User: How does a binder grip a surface where aromatic and aliphatic side chains sit beside charged loops? The target is a bacterial DUF4180 domain-containing protein, and the binder is a nanobody.

Target: MMTVNDVSLAVCASDGPALARDSDATDLLGELWGQDVDMIVIPTTRLADDFFVLSTRVAGEIIQKFVNYRMRVTVLGDMAEHLARSEAMASFVRESNRGTHLWFVPTLDELTERLNRP

Starting nanobody: QWQLVESGGGLVQAGGSLRLSCTASGFSFSTADMGWYRQTAGNEREWVAAITTGGYTLYADSVKGRFTISRDNAKNTVYLQMNSLKPEDTAVYYCAAKETTEEHPWRGKYYWGQGTPVTVSS

In silico complex, binder last:
């Protein structure tokens, strides 16, 4: 766990079970709850392929769990192919990045830069 | 000033049950997430269960199916019903509150009770 500008981050390992449904989100929330984590950082490799297909509702169900438990989320990694395949996903990423709850960034350096903005 | 006071701990045989209570004062209970933690001597405090303001519950794997967290906002009280107790559940149990604000609903400060000891004998 690391801290950037008073935000406590839990960075998930790139290896591990994929998050594919809402119960995967609640299992992860349970692991982190007692550690006073403000934001979870989920590598793109930890998300099921259906997460990136908005019509499956996998992204919406997973994200809603983090919203319900007031956990900020960053999806970390290269999104280029997902964005090229789907204008809906591209629009979703752009709109999410305008807020504070859910971000999509390619690298930890970019995440750090965003967290240090006033 | 926030106060959290736990009660209901004690000595119980393995396989038995206890119900812990935690009563809160000095803050808006209905807007706080509540949780239970436990600690054995020489170890870090371990998360056990949580209940959000909206009533969503979470449990550590070690207690799922045996423990139930609930809240009564009218009494400013959170409960932990502990069934099928095992010797490894022996610990001091702490109540915790995470107060949230409209400005930062994902950030909050934790407040802790003094703890109530639970001993489960074999």
């Amino acid at each position: 766990m690391m801290t950037v500008n008073d935000v406590s981050l839990a960075v998930c390992a790139s290896d591990g079970p994929a998050l594919a449904r809402d119960s995967d989100a609640t299992d992860l929330l349970g692991e982190l709850w007692g550690q006073d984590v403000d934001m979870i950082v989920i590598p793109t490799t930890r998300l099921a392929d259906d997460f990136f297909v908005l019509s499956t509702r996998v992204a919406g169900e997973i994200i809603q769990k983090f919203v319900n438990y007031r956990m900020r989320v960053t999806v970390l990694g290269d999104m280029a192919e997902h964005l090229a395949r789907s204008e809906a996903m591209a629009s979703f990423v752009r709109e999410s990045n305008r807020g504070t709850h859910l971000w999509f960034v390619p690298t930890l350096d970019e995440l750090t830069e965003r967290l240090n903005r006033p | 000033q926030w106060q959290l006071v736990e009660s209901g701990g004690g000595l119980v045989q393995a396989g038995g049950s206890l119900r812990l209570s935690c009563t809160a004062s000095g803050f808006s209970f209905s807007t706080a997430d509540m949780g239970w933690y436990r600690q054995t001597a020489g170890n870090e405090r371990e998360w056990v269960a949580a209940i959000t303001t909206g009533g969503y519950t979470l449990y550590a794997d070690s207690v799922k199916g045996r423990f139930t967290i609930s809240r009564d906002n009218a009494k400013n009280t959170v409960y932990l019903q502990m069934n099928s107790l095992k010797p490894e559940d022996t610990a001091v149990y702490y109540c915790a509150a995470k107060e949230t604000t409209e400005e930062h609903p994902w950030r909050g400060k934790y407040y802790w009770g003094q703890g109530t000891p639970v001993t489960v004998s074999s």

Reply: In general, it has to cover the nonpolar groups without stranding charges away from water or a partner. Every structure and outcome here is a computational prediction, and none comes from an assay. The starting design has no reliably placed binding pose. Each trial edits the baseline, the best nanobody so far, and numbering is sequential along each chain, not an antibody scheme.

User: Tell me plainly whether P105D helps or harms binding.

Reply: It harms predicted binding, so the start remains the baseline. The edit replaces a rigid proline in CDR3 with an acid, but neither version docks convincingly, so contacts cannot explain the loss.

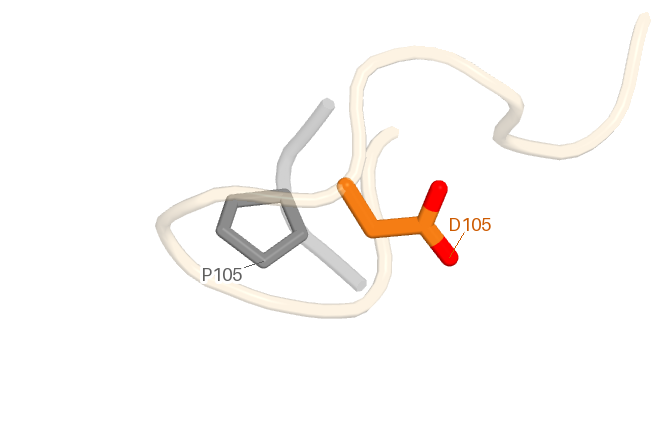
P105D, old side chain gray and new orange; target residues, blue in close-ups, are too distant to appear here. Throughout, dashed lines are the polar contacts of just the one model drawn; only those that persist from model to model count as bonds in the text.

User: Is binding enhanced by Y56F?

Reply: Yes, predicted binding is enhanced, and this becomes the baseline. With the hydroxyl gone from this CDR2 ring, a definite pose emerges, with binder F56 against target N68 and Y69. A less polar ring may settle there more easily, though there is no trustworthy earlier pose for comparison.

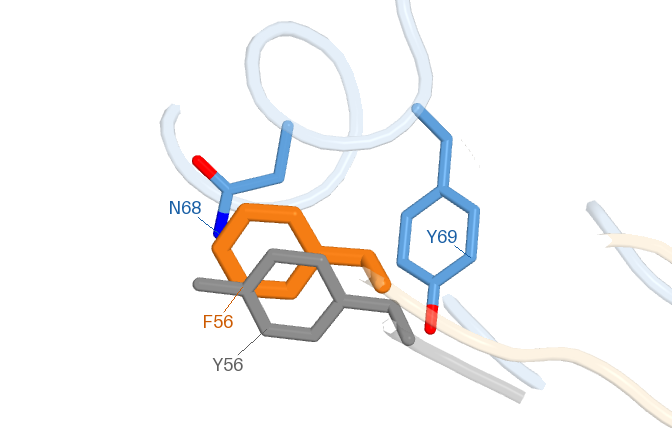
Y56F beside target N68 and Y69.

User: Does F56V make this a weaker binder?

Reply: Yes, far weaker in the prediction. The ring that lies against target N68 and Y69 is gone, and the pose becomes uncertain. Valine is also hydrophobic, but probably too short to cover that surface.

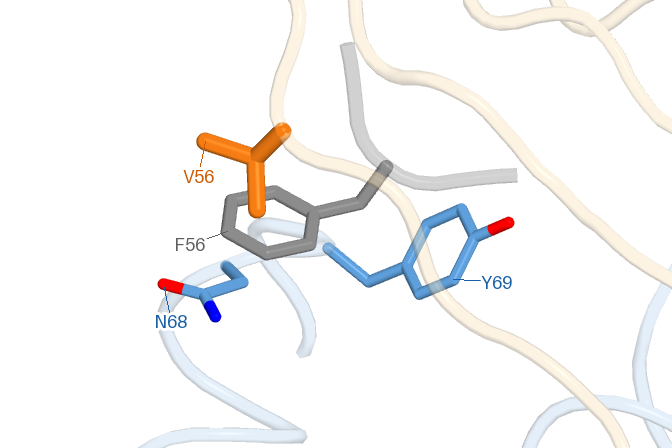
F56V with target N68 and Y69.

User: Does L58I tend to improve or spoil binding?

Reply: It is predicted to spoil it badly. Binder L58, in CDR2, nestles against target L29, W33 and Y69, whereas the isoleucine variant finds no dependable pose. The two residues are isomers, which suggests that branching next to the backbone fits poorly here.

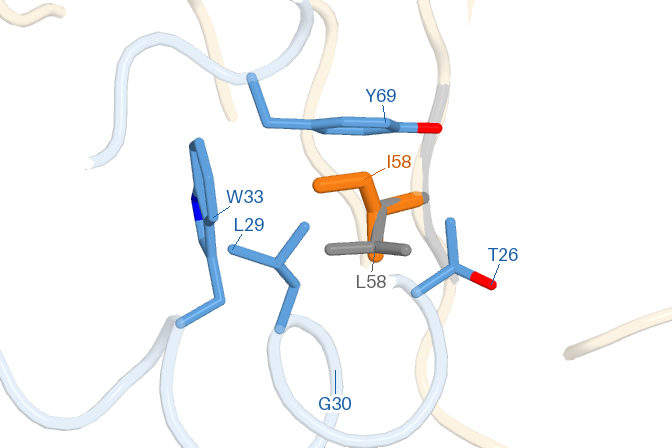
L58I among target T26, L29, G30, W33 and Y69.

User: Suppose F56P/L58D goes in. What happens to binding?

Reply: Modelled binding decreases. Binder P56 only grazes target N68, and the pose shifts. Binder D58 forms a salt bridge with target K65 and a hydrogen bond to target Y69, but binder W47 leaves target W33 and binder T57 loses its backbone bond to target Y69. The new contacts apparently fail to repay the losses, though neither edit can be blamed alone.

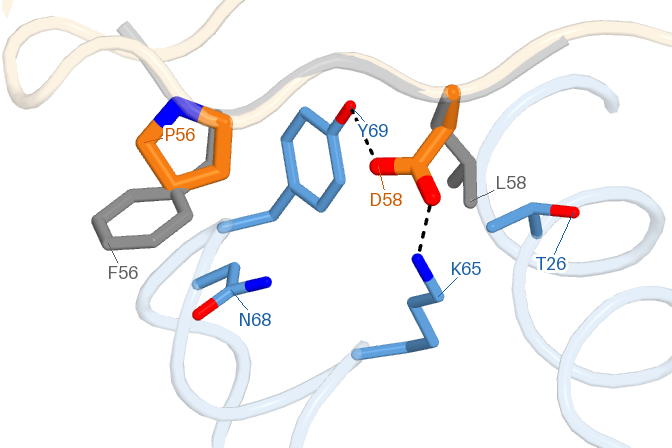
F56P/L58D with target T26, K65, N68 and Y69.

User: Does F56L do anything to binding at all?

Reply: Yes, it greatly weakens computed binding. Packing against target N68 and Y69 gives way to an unsettled pose. Leucine is longer than valine, but presumably still a poor substitute for a flat ring.

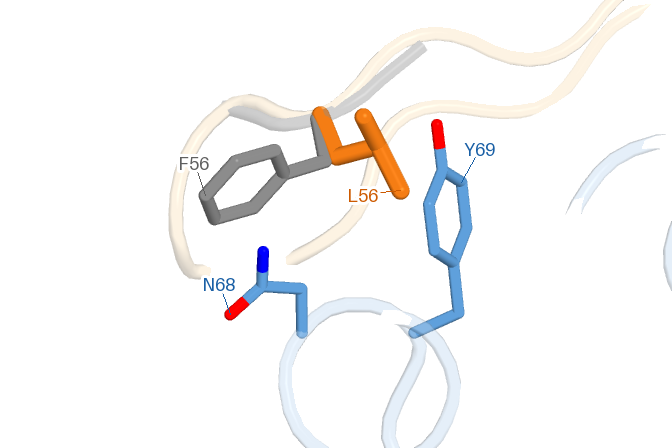
F56L near target N68 and Y69.

User: Does T52I/F56S help or harm?

Reply: It harms predicted binding. In the baseline, both CDR2 residues touch target Y69, and the variant cannot be placed reliably. Losing the ring is a plausible cause, but the isoleucine's share is unknown.

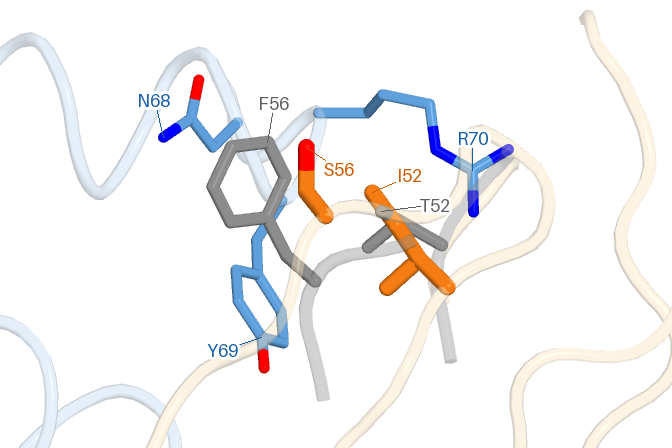
T52I/F56S with target N68, Y69 and R70.

User: Is binding enhanced by W106S?

Reply: No, it is predicted to be greatly diminished. Binder W106, in CDR3, rests on target V7, R72 and T100, and with serine no clear pose remains. So small a side chain probably offers too little surface.

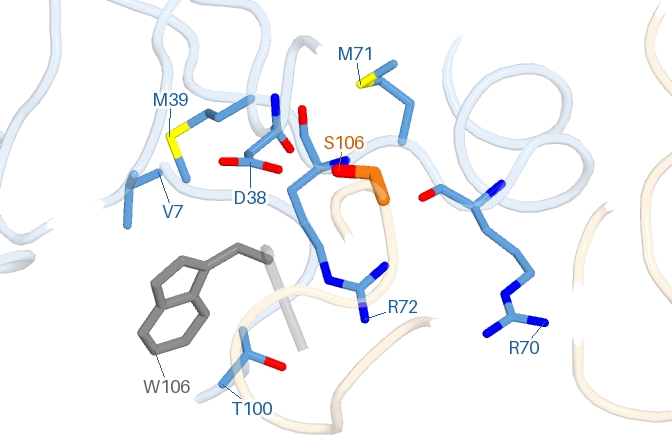
W106S with target residues including V7, R72 and T100.

User: Does W106H make it a weaker binder?

Reply: No, expected binding is about unchanged, and the baseline keeps W106. Binder H106 takes different partners, lying against target Y69 and hydrogen bonding to the backbone of target Y69 and R70. Binder F56 gains packing while binder T53 and T57 lose hydrogen bonds, so the changes may roughly cancel.

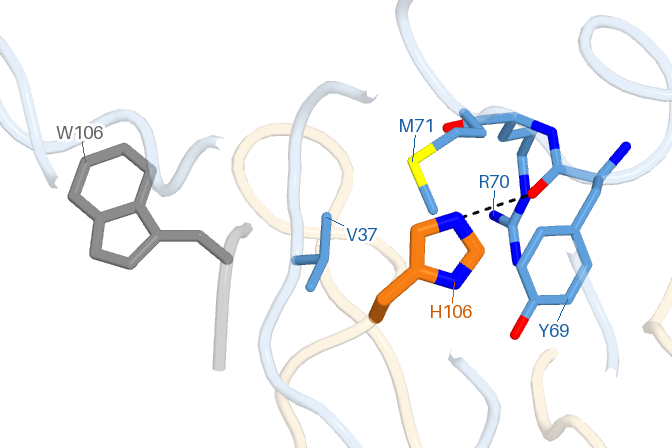
W106H with target V37, Y69, R70 and M71.

User: Would R107S tend to improve binding or spoil it?

Reply: It spoils modelled binding severely. Binder R107, in CDR3, forms a salt bridge with target D6, and serine leaves the docking unresolved. A long, positive side chain seems to help anchor the loop at this acidic patch.

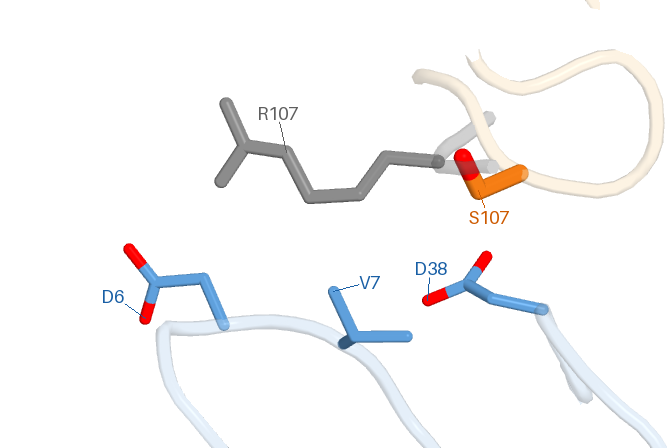
R107S beside target D6, V7 and D38.

User: What happens to binding if Y110F is introduced?

Reply: Predicted binding increases greatly, and the edit joins Y56F in the baseline. This CDR3 ring moves from target D36 to target G34. Binder R107 gains a hydrogen bond to target S8, while binder D33 and T53 lose polar links to target R70. A nonpolar ring may lie better on the exposed glycine, but the contacts hardly explain so large a gain.

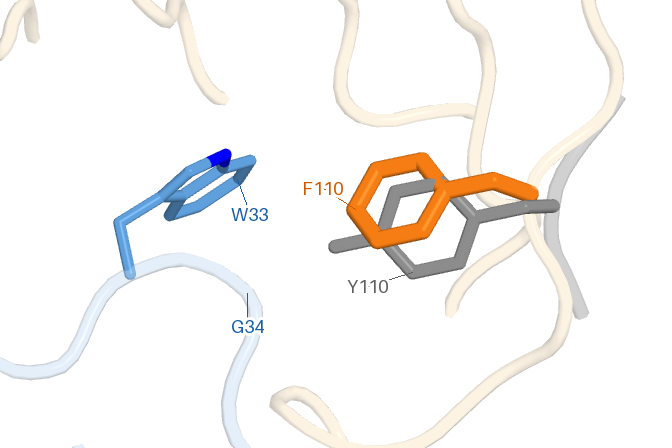
Y110F beside target W33 and G34.

User: Does T57I/F110N do anything to binding?

Reply: Yes, it sharply weakens it in the prediction. Binder position 57, in CDR2, keeps its backbone bond to target Y69, but binder N110 gives up target G34 and only brushes target D36. The pose shifts, and despite new contacts elsewhere, binder D33 and Y37 lose hold of target W33. The missing ring may matter, though the edits are not separated.

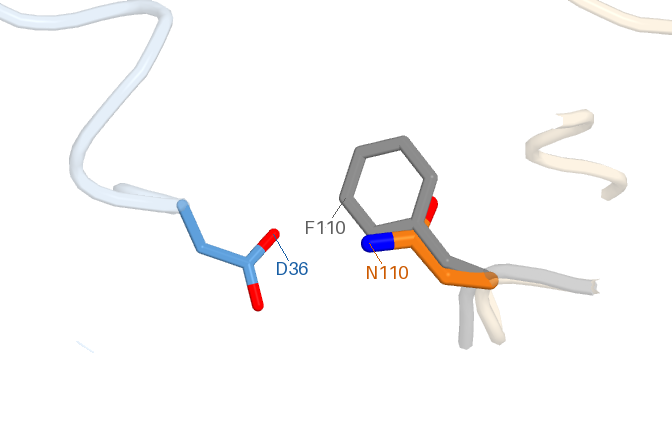
The F110N edit beside target D36.

User: On this baseline, does F56L help or harm?

Reply: It harms computed binding, though less than before. Leucine now keeps the ring's contacts with target N68 and Y69, while binder R107 loses its bond to target S8. The baseline with F110 may be better able to absorb an inferior fit.

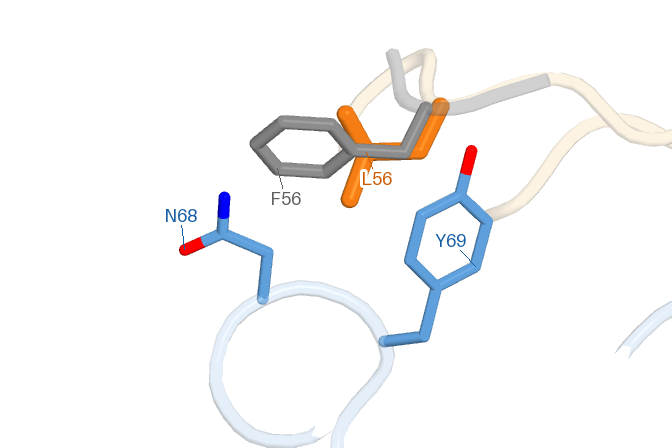
F56L against target N68 and Y69.

User: Is binding enhanced by F56Y/H104R?

Reply: Yes, predicted binding is enhanced, and both edits enter the baseline. In CDR3, binder H104 has a hydrogen bond to target D38, whereas R104 forms salt bridges with target D6 and D38 and bonds to the D6 backbone. Binder Y56 packs much as phenylalanine does, and binder T53 regains its bond to target R70. Arginine's charge and reach are the likelier cause, since phenylalanine beats tyrosine earlier, but no trial isolates it.

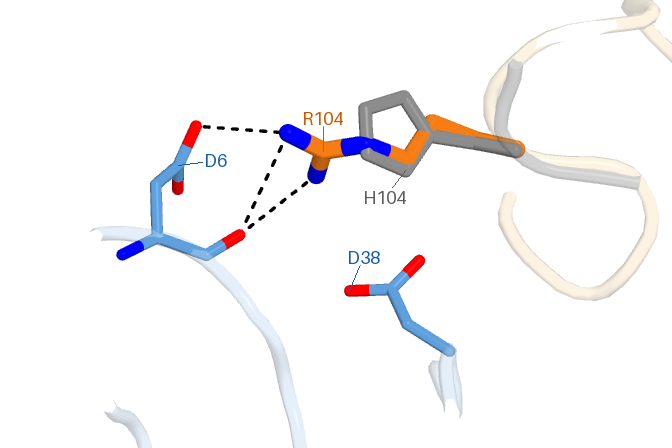
The H104R edit with target D6 and D38.

User: Does Y56H/P105Q make the binder weaker?

Reply: Yes, far weaker as modelled. Binder Y56 lies on target N68 and Y69, and binder P105 on target R70, while the variant has no credible pose. A smaller, more polar ring or a loosened CDR3 could each be responsible.

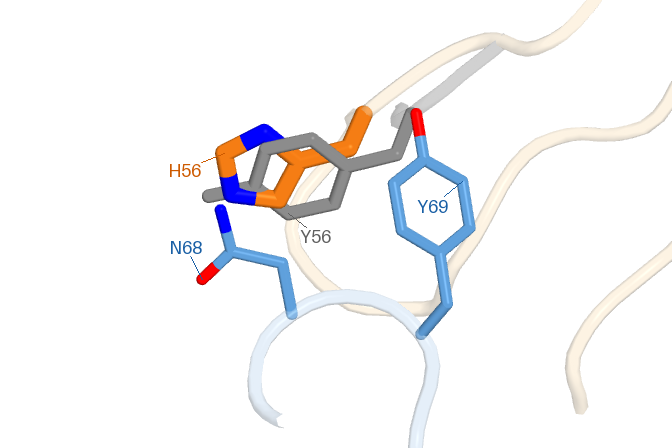
The Y56H edit near target N68 and Y69.

User: Does T52E tend to improve or spoil things?

Reply: It spoils predicted binding badly. Binder T52 sits against target Y69, and with glutamate the placement becomes doubtful. A longer, charged side chain probably fits poorly beside that ring.

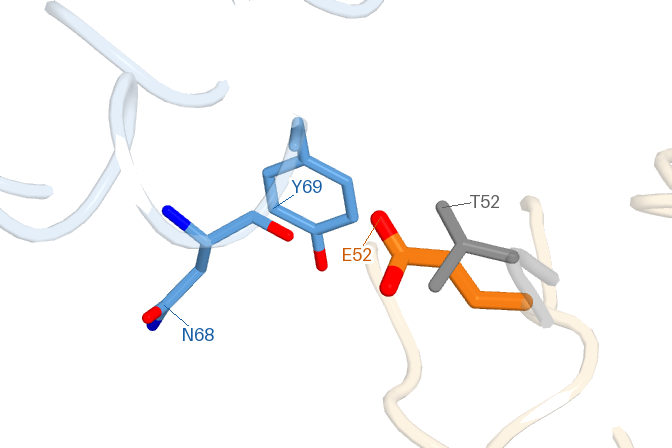
T52E near target N68 and Y69.

User: Say A50I is introduced. What happens to binding?

Reply: Expected binding decreases. Binder A50, in CDR2, touches target W33, and isoleucine reaches target G30 as well. However, binder Y37 trades its hydrogen bond to target W33 for packing, and binder W47 loses that tryptophan. The added bulk seems to disturb its neighbours.

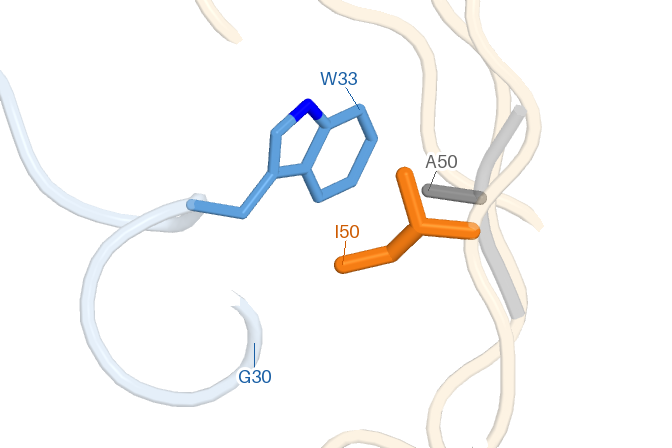
A50I with target G30 and W33.

User: Which design comes out best overall?

Reply: The one carrying H104R/Y110F, with position 56 back to its original tyrosine. It is predicted to bind far better than the start, with a confidently modelled interface.

Final nanobody: QWQLVESGGGLVQAGGSLRLSCTASGFSFSTADMGWYRQTAGNEREWVAAITTGGYTLYADSVKGRFTISRDNAKNTVYLQMNSLKPEDTAVYYCAAKETTEERPWRGKFYWGQGTPVTVSS

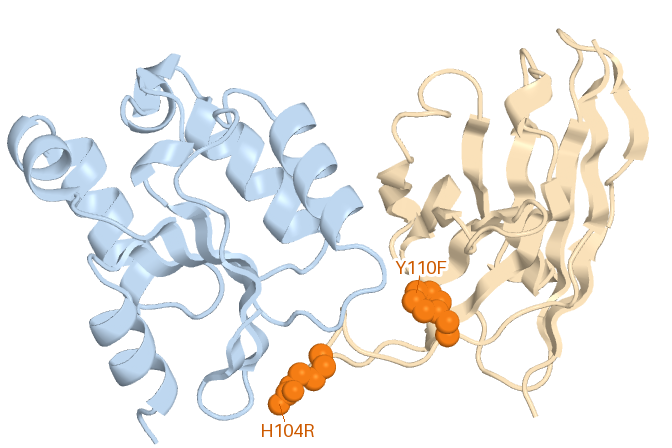
The final complex, target pale blue and binder pale orange, with side chains that differ from the start as orange spheres.

User: What does this target want from a binder?

Reply: The predictions favor a close fit around target W33 and Y69. Binder D33, A50 and framework Y37 and W47 surround the tryptophan, while binder T52, Y56, L58 and the T57 backbone hold the tyrosine. That calls for small residues at binder positions 50 and 52, phenylalanine or tyrosine at 56, and leucine at 58.

In CDR3, they favor arginines at 104 and 107 facing target D6 and D38, and phenylalanine at 110 over target G34. Binder W106 ends up against target L29, L32, W33 and M71, although histidine does about as well on an earlier baseline.

They argue against replacing the binder's rings with small or aliphatic side chains, removing the charge at 107, putting an acid at 52, or adding bulk at 50. Extra contacts alone are no guide, since an edit can gain some while displacing others.